Designing a minibinder against S100-A12

The site on S100-A12 posed a problem of mixed chemistry. A valine on a helix and a phenylalanine in the adjoining loop lay among polar and charged side chains, so a binder had to cover nonpolar surface without stranding the charges nearby. The candidate was a helical minibinder of 87 residues.

Target sequence: MTKLEDHLEGIINIFHQYSVRVGHFDTLNKRELKQLITKELPKTLQNTKDQPTIDKIFQDLDADKDGAVSFEEFVVLVSRVLKTAHIDIHKE

Starting binder sequence: SEEERRELRRLLKILYNDFEELIKKIAEKEGYSPKEVEEMYRGRENFVASIAEAAMSTKDPAIFEAYIRMVKNLIRIVRDVIEELSQ

Predicted complex (target, then binder):
């Protein structure tokens, strides 16, 4: 409805594009999180080209250590990305 | 309203059935064990039930409409993934 609501709905839809490929349908495993980050966030989070960075992100987000990242945990990633982008805008 | 609740139930039935096709495609492509496939069917049941419970528990018409829109988006997403896996 509002522009902000549209963008929030977009974030939810992007999460679901990857989460429906995993047996719980509303969580991300490491493979799907990597695909999401690589395809949707290439400039913001891929300062490095190696697996340990994504492994660390998955480890940090998987708060209950069940091997899956919920939408609530994914929101933490979105928050980090927003903070980084906001800081970058102000560096000039 | 009773009309909006009927629409949600219709959409959830569509989503439930579309997930069955998705599970079959995933299982064919990835070679999952029978136990893993059973967990996928349980996951579908749990996911659809949680949406239904959340939507039916709200008294706010705007939140209820947001759930209807979310289910419509999920149907589209699931069908897009099914098509991708069919290539």
């Amino acid at each position: 409805m509002t522009k902000l609501e549209d963008h929030l709905e977009g974030i939810i839809n992007i999460f679901h594009q990857y989460s429906v490929r995993v047996g719980h349908f509303d969580t991300l495993n490491k493979r799907e999180l990597k695909q999401l980050i690589t395809k949707e966030l290439p400039k913001t989070l891929q300062n490095t080209k190696d697996q340990p960075t994504i492994d660390k992100i998955f480890q940090d987000l998987d708060a209950d250590k069940d091997g899956a990242v919920s939408f609530e945990e994914f929101v933490v990633l979105v928050s980090r990305v927003l903070k980084t982008a906001h800081i970058d805008i102000h560096k000039e | 309203s009773e009309e909006e609740r009927r629409e949600l139930r219709r959409l959830l039935k569509i989503l439930y059935n579309d997930f069955e096709e998705l599970i079959k495609k995933i299982a064919e492509k990835e070679g999952y064990s029978p136990k893993e496939v059973e967990e996928m069917y349980r996951g579908r049941e749990n996911f659809v039930a949680s949406i239904a419970e959340a939507a039916m528990s709200t008294k706010d018409p705007a939140i209820f409409e947001a759930y209807i829109r979310m289910v419509k988006n999920l149907i589209r997403i699931v069908r897009d993934v099914i098509e991708e896996l069919s290539q």

Every structure and outcome here came from computation, and none was measured in an assay.

In the starting model, binder helices 1 and 2 gathered around target F25, while helix 3 ran along the target helix bearing E9, N13, H16, Q17, V20 and R21. Each design was made from the running best, initially the starting sequence, and compared with it.

1. Basically, R69N/I77E/E84Q pushed predicted binding sharply downward. On binder helix 3, R69 and E84 had formed salt bridges with target E9 and R21, and I77 had packed against target N13, H16, Q17 and V20. The edits neutralized both bridging residues and put a carboxylate where hydrocarbon had been. The variant could not be placed confidently, and any of these changes might have been responsible.

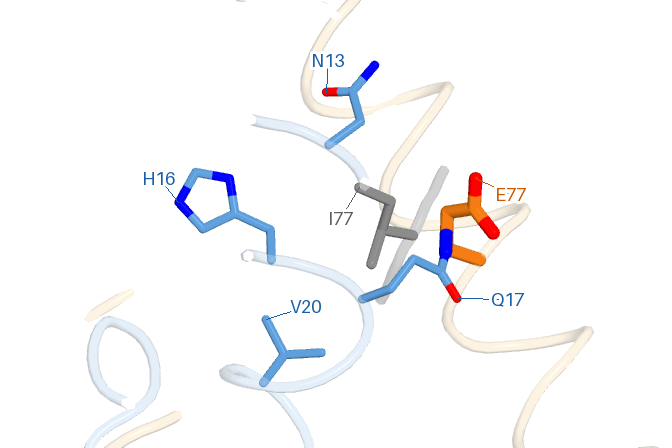
I77E beside target N13, H16, Q17 and V20, with the old side chain gray, the new one orange and target residues blue. In every panel, a dashed line is a polar contact in that particular model; the text goes by what most predictions agree on, which may be fewer bonds.

2. The E39L/V81E variant seemed, in the model, to bind much less strongly than the running best. Binder E39, on helix 2, had only grazed target G23, whereas V81, on helix 3, had packed against target R21. A glutamate might be expected to suit an arginine, but no reliable complex emerged. Possibly the arginine's hydrocarbon stem needed a nonpolar neighbor, its charge being already paired with binder E84.

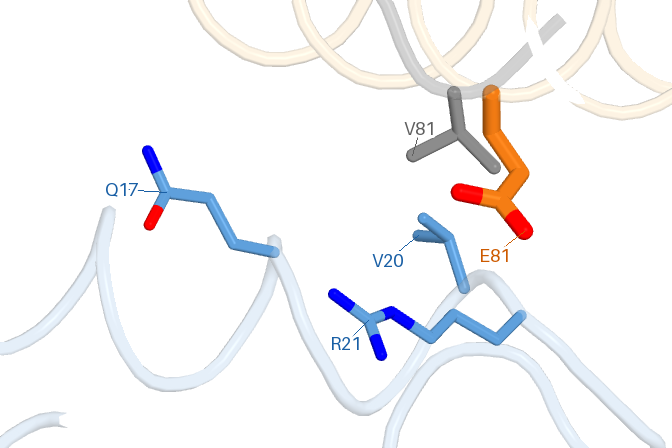
V81E with target Q17, V20 and R21.

3. With F19N/I77V, predicted affinity was greatly diminished versus the running best. Binder F19, on helix 1, had covered target V20 and F25; the small, polar asparagine hardly reached F25. Valine at binder position 77 lost target N13, and binder L22 and I23 came away from F25. Binder R44 gained a hydrogen bond to the backbone of target V20, and V81 met target Q17, but these apparently did not repay the lost packing.

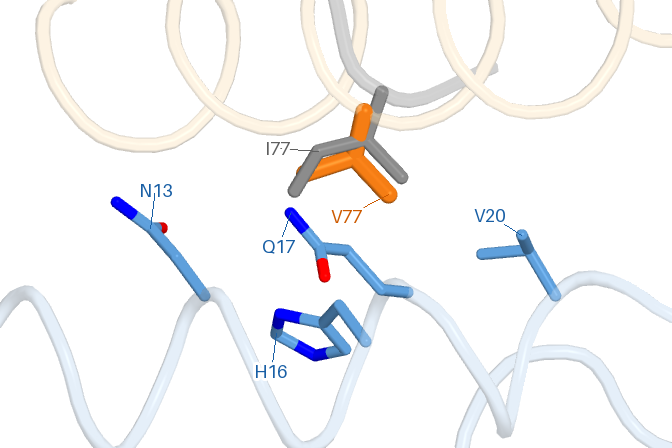
I77V with target N13, H16, Q17 and V20.

4. When the binder underwent E30W/E84R, its complex was predicted to form far less readily. Binder E30, on helix 1, had lightly touched target R31, and E84 had paired with target R21. Both arginines thus lost an acidic neighbor, and R21 was offered a like charge instead. Repulsion was a plausible cause, though the model gave no dependable arrangement to inspect.

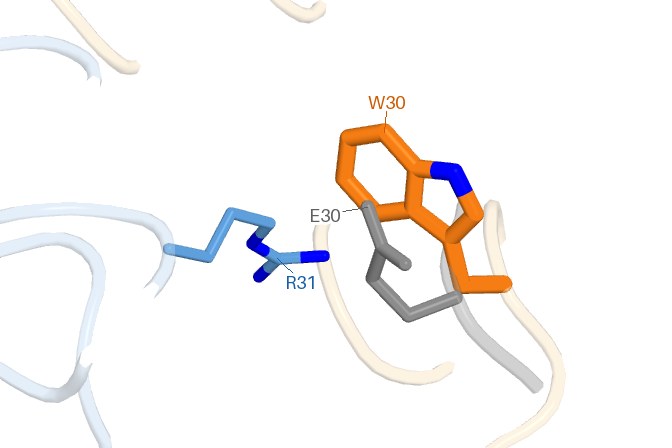
E30W near target R31, with the variant laid onto the earlier design's pose.

5. The I77S/V78R change seemed to hurt predicted binding badly. These neighbors on binder helix 3 had both packed against target V20. Serine offered little surface for packing, and arginine brought a long, charged side chain to a nonpolar contact. The binder's placement became uncertain, consistent with a need for hydrocarbon here.

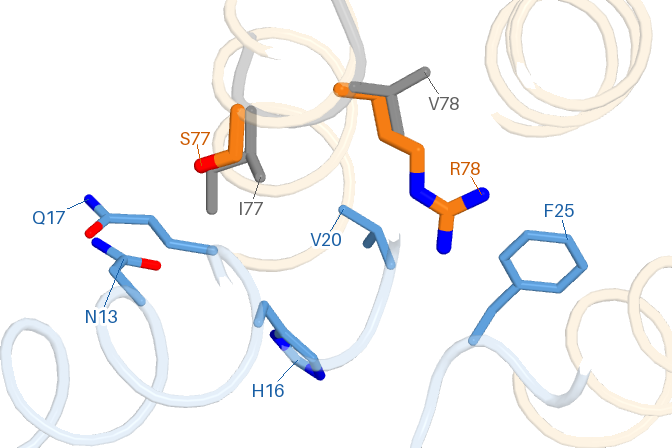
I77S/V78R laid onto the earlier design's pose, with target N13, H16, Q17, V20 and F25.

6. The F19Y/M40I variant, modelled with the target, was seemingly a much weaker binder. Tyrosine kept the contacts of binder F19 with target V20 and F25. On helix 2, M40 had skimmed target G23 and F25, and isoleucine settled against G23 alone. Elsewhere, binder L22 lost target F25 and I77 lost target V20. The added hydroxyl or the branched isoleucine may have shifted the helices, although these modest contact changes did not fully explain so large a decline.

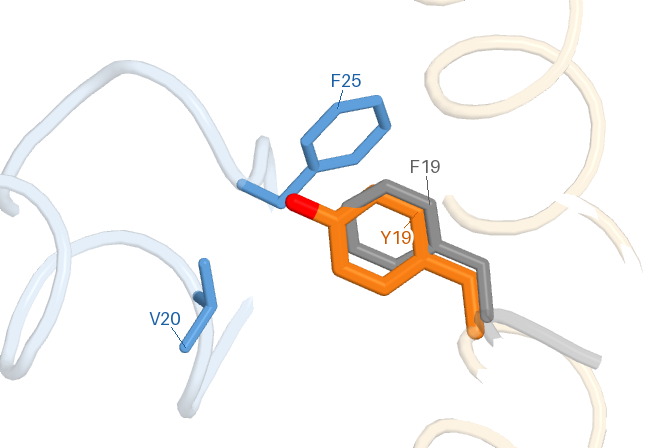
F19Y with target V20 and F25.

7. F47W/L74I/I77V moved predicted binding downward. Binder F47, on helix 2, had rested on target F25 and D26, but the larger tryptophan only brushed target H24 and D26. On helix 3, isoleucine loosened the contact of L74 with target H16, and V77 kept target H16 and Q17 while losing N13 and V20. Binder L22 also left target F25. All the replacements were hydrophobic, which suggested that shape mattered as well.

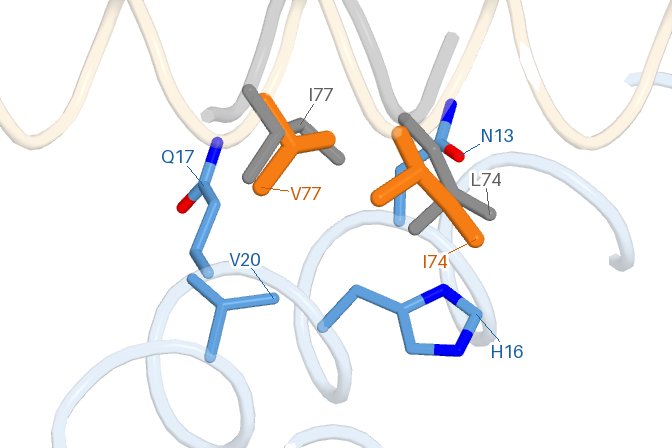
I77V and L74I with target N13, H16, Q17 and V20.

8. It seemed from the prediction that M40W/I77Y bound less strongly than the running best. Tryptophan at binder position 40 packed on target V22 and G23, more firmly than methionine had touched the loop. Tyrosine at 77 retained target N13, H16 and Q17 but not V20. Binder L22 lost target V20 too, and N73 lost both its hydrogen bond to target E9 and its packing on N13. The bulky rings may have propped the surfaces apart.

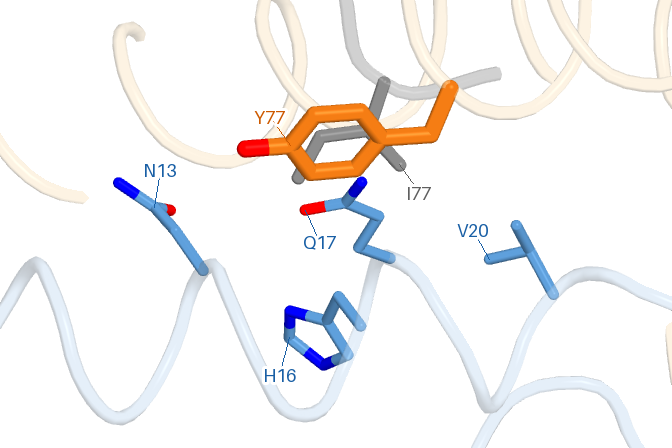
I77Y with target N13, H16, Q17 and V20.

9. For E3S/A66R, predicted affinity improved over the running best. Neither binder position had made steady contact, and S3, on helix 1, still made none. R66, on helix 3, formed a salt bridge with target E5, although binder L22 slipped off target F25. A long cationic side chain reaching a nearby acid was the likeliest explanation, but A66R was not tested alone. This design became the running best.

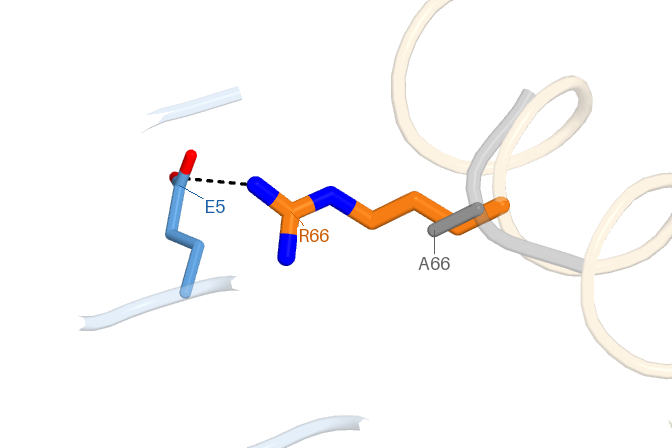
A66R with target E5.

10. Given R44V/I77L, the complex was expected to form much less readily. Binder R44, on helix 2, had lain against target F25, which a short valine might not reach. Leucine matched I77 in size but branched farther from the backbone, perhaps fitting less well against target N13, H16, Q17 and V20. No convincing complex was obtained, so both explanations remained conjecture.

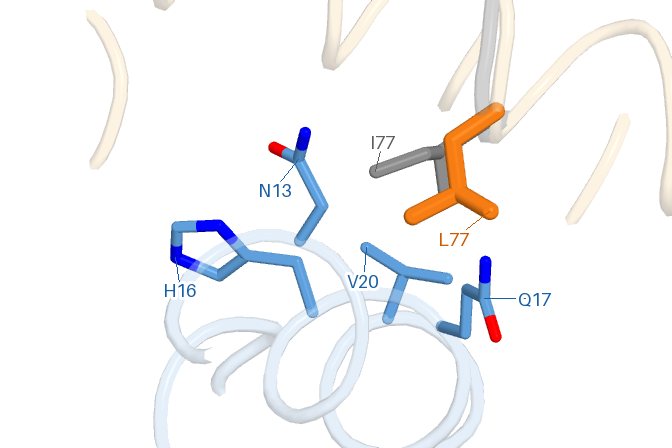
I77L laid onto the earlier design's pose, with target N13, H16, Q17 and V20.

11. The E21R/Y32K/M70Q change seemed to help in the model. Binder positions 21, on helix 1, and 70, on helix 3, had no steady target contact before or after. Y32, in a binder loop, had grazed target R31, and lysine gave up that contact. Binder V81 gained packing on target V20, but the contacts did not otherwise explain the improvement. All three edits were carried forward.

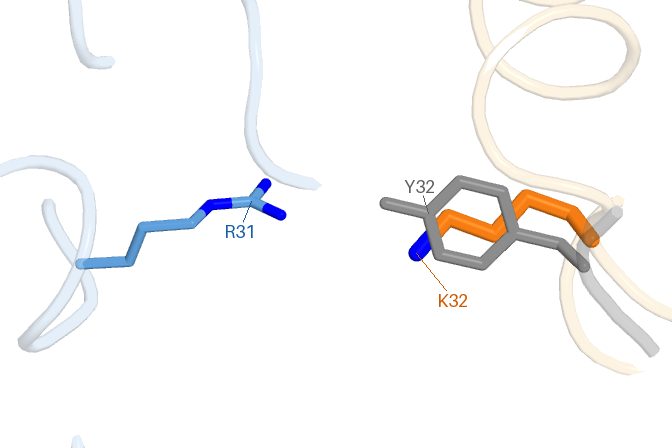
Y32K near target R31.

12. Modelled in complex, L22I/R44P appeared to be a far weaker binder. L22, on binder helix 1, had packed on target V20, whereas isoleucine only skimmed target V20 and R21. Proline at 44 packed on target F25, which arginine by then scarcely touched. However, binder I26 lost target R21, I77 lost target V20, and the salt bridge that binder E30 had come to make with target R31 broke. Altered branching, or proline's tendency to distort a helix, may have displaced helix 1.

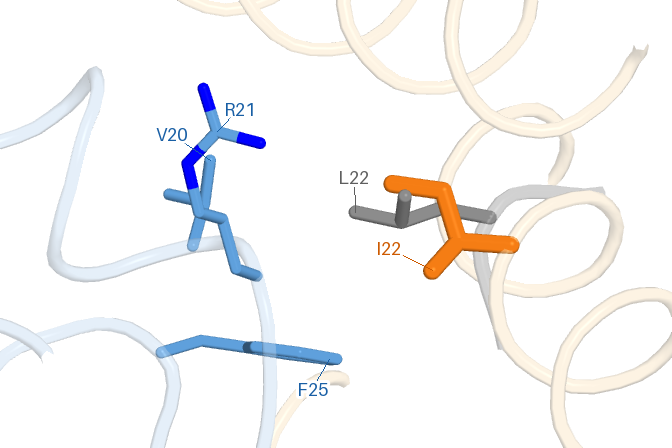
L22I with target V20, R21 and F25.

13. R44P/R66H pushed computed binding downward. Binder P44 again packed on target F25. Binder R66 had retained only a faint contact with target E5, and the shorter, largely neutral histidine made no steady contact. The loss could have reflected helix strain or weaker electrostatic attraction. It was smaller than in design 12, hinting that L22I had added to the damage there.

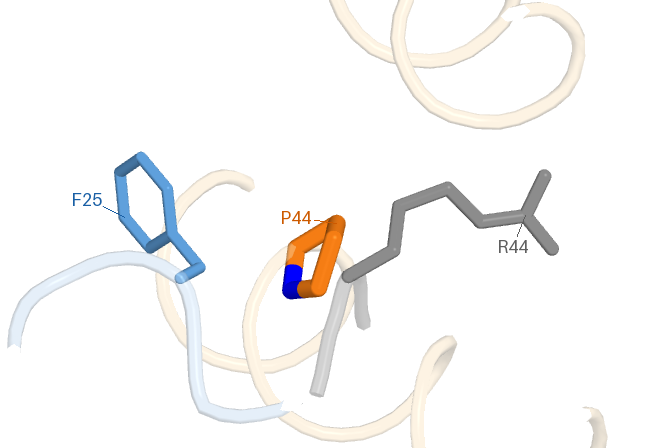
R44P with target F25.

14. The V78A/E84L variant was predicted to bind far less strongly than the running best. Alanine trimmed a helix 3 side chain that now lightly touched target V20, and leucine removed the binder's salt bridge to target R21. The docking became unreliable, as it had when E84 was replaced by glutamine or arginine. That pattern suggested a need for the acid, although other edits always accompanied its loss.

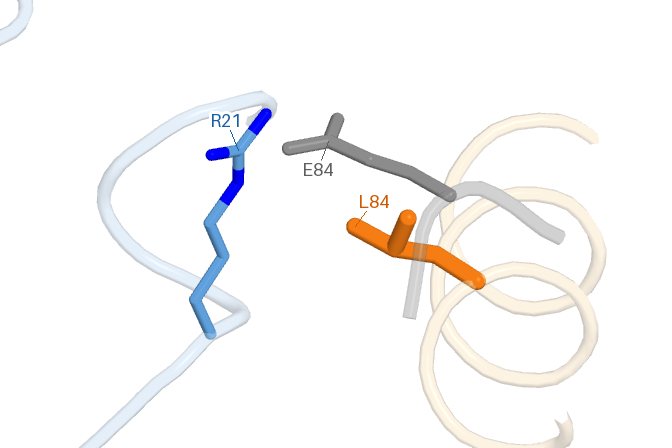
E84L with target R21.

15. With L22D/E39D, modelled affinity fell steeply versus the running best. Binder E39 had made only passing contact with target G23, and aspartate preserved its charge. L22D was the more drastic edit, replacing hydrocarbon against target V20 with a short carboxylate that would be costly to bury. It was the likelier cause, but the model settled on no trustworthy complex.

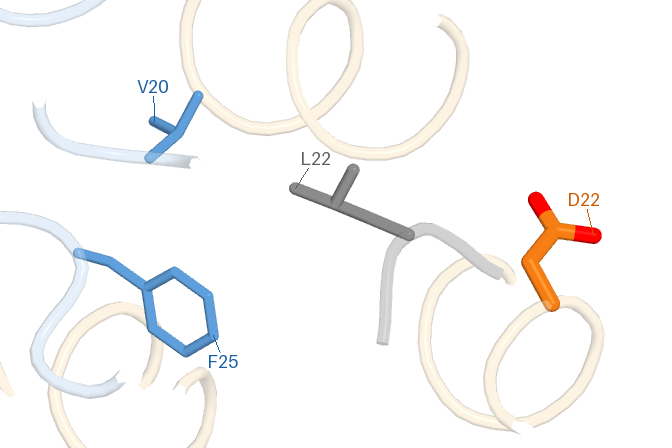
L22D laid onto the earlier design's pose, with target V20 and F25.

16. After I26R/M40W/R44Y, the complex was predicted to form far less readily. Binder I26, on helix 1, had packed on target R21, so arginine brought like charges together. On helix 2, large rings replaced M40, which packed on target G23, and R44, which grazed target F25. Repulsion or crowding might have explained why no position for the binder was well supported.

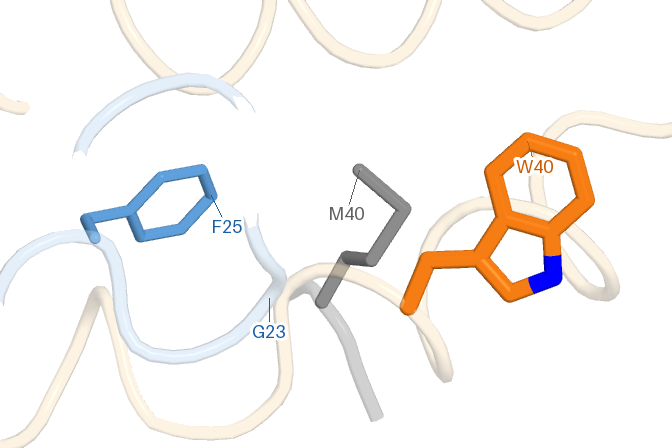
M40W laid onto the earlier design's pose, with target G23 and F25.

17. The F19L/M56F change seemed to help predicted binding. Leucine at binder position 19 kept target F25 but released V20. Binder V78 gained packing on target V20, while V81 lost it. Position 56, on binder helix 2, made no steady contact with either side chain. Unlike asparagine or tyrosine, leucine added no polar group and may have let the helices settle better, though M56F could have contributed from within the binder. Both edits were kept.

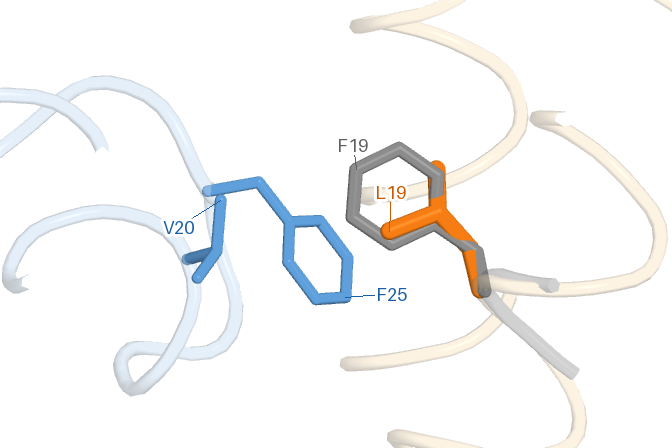
F19L with target V20 and F25.

Design 17 was the overall best, combining E3S/A66R, E21R/Y32K/M70Q and F19L/M56F. Its interface was modelled with confidence, and its predicted binding was far better than that of the starting design.

Final binder sequence: SESERRELRRLLKILYNDLERLIKKIAEKEGKSPKEVEEMYRGRENFVASIAEAAFSTKDPAIFERYIRQVKNLIRIVRDVIEELSQ

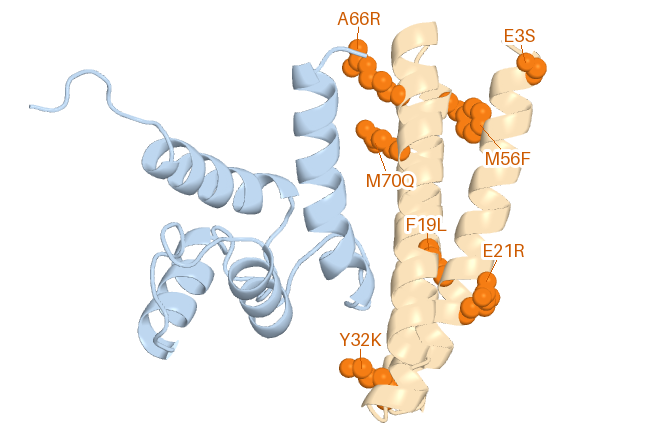
The whole final complex, with the target pale blue, the binder pale orange and side chains that differ from the start as orange spheres.

The predictions favored a closely fitted nonpolar center. Target F25 was covered by binder L19, I23 and F47, and target V20 by binder L22, I77 and V78. Binder I77 also spanned target N13, H16 and Q17, and every design that replaced it fared worse. Binder L74 met target H16, M40 met target G23, and I26 and V81 supplied hydrocarbon against target R21.

Around that center, the models favored complementary polar groups: binder R69 and hydrogen-bonding N73 for target E9, and the acids E84 and E30 for target R21 and R31. Arginine at binder position 66 may have helped, although its bridge to target E5 did not persist. Because edits always came in groups, these individual preferences remained inferences. The predictions argued against charged or small polar residues in the center, positive charges facing the target's arginines, proline at binder position 44, and bulkier rings or altered branching at established contacts. The gains came mostly with edits outside the central contacts, leaving that packing largely intact.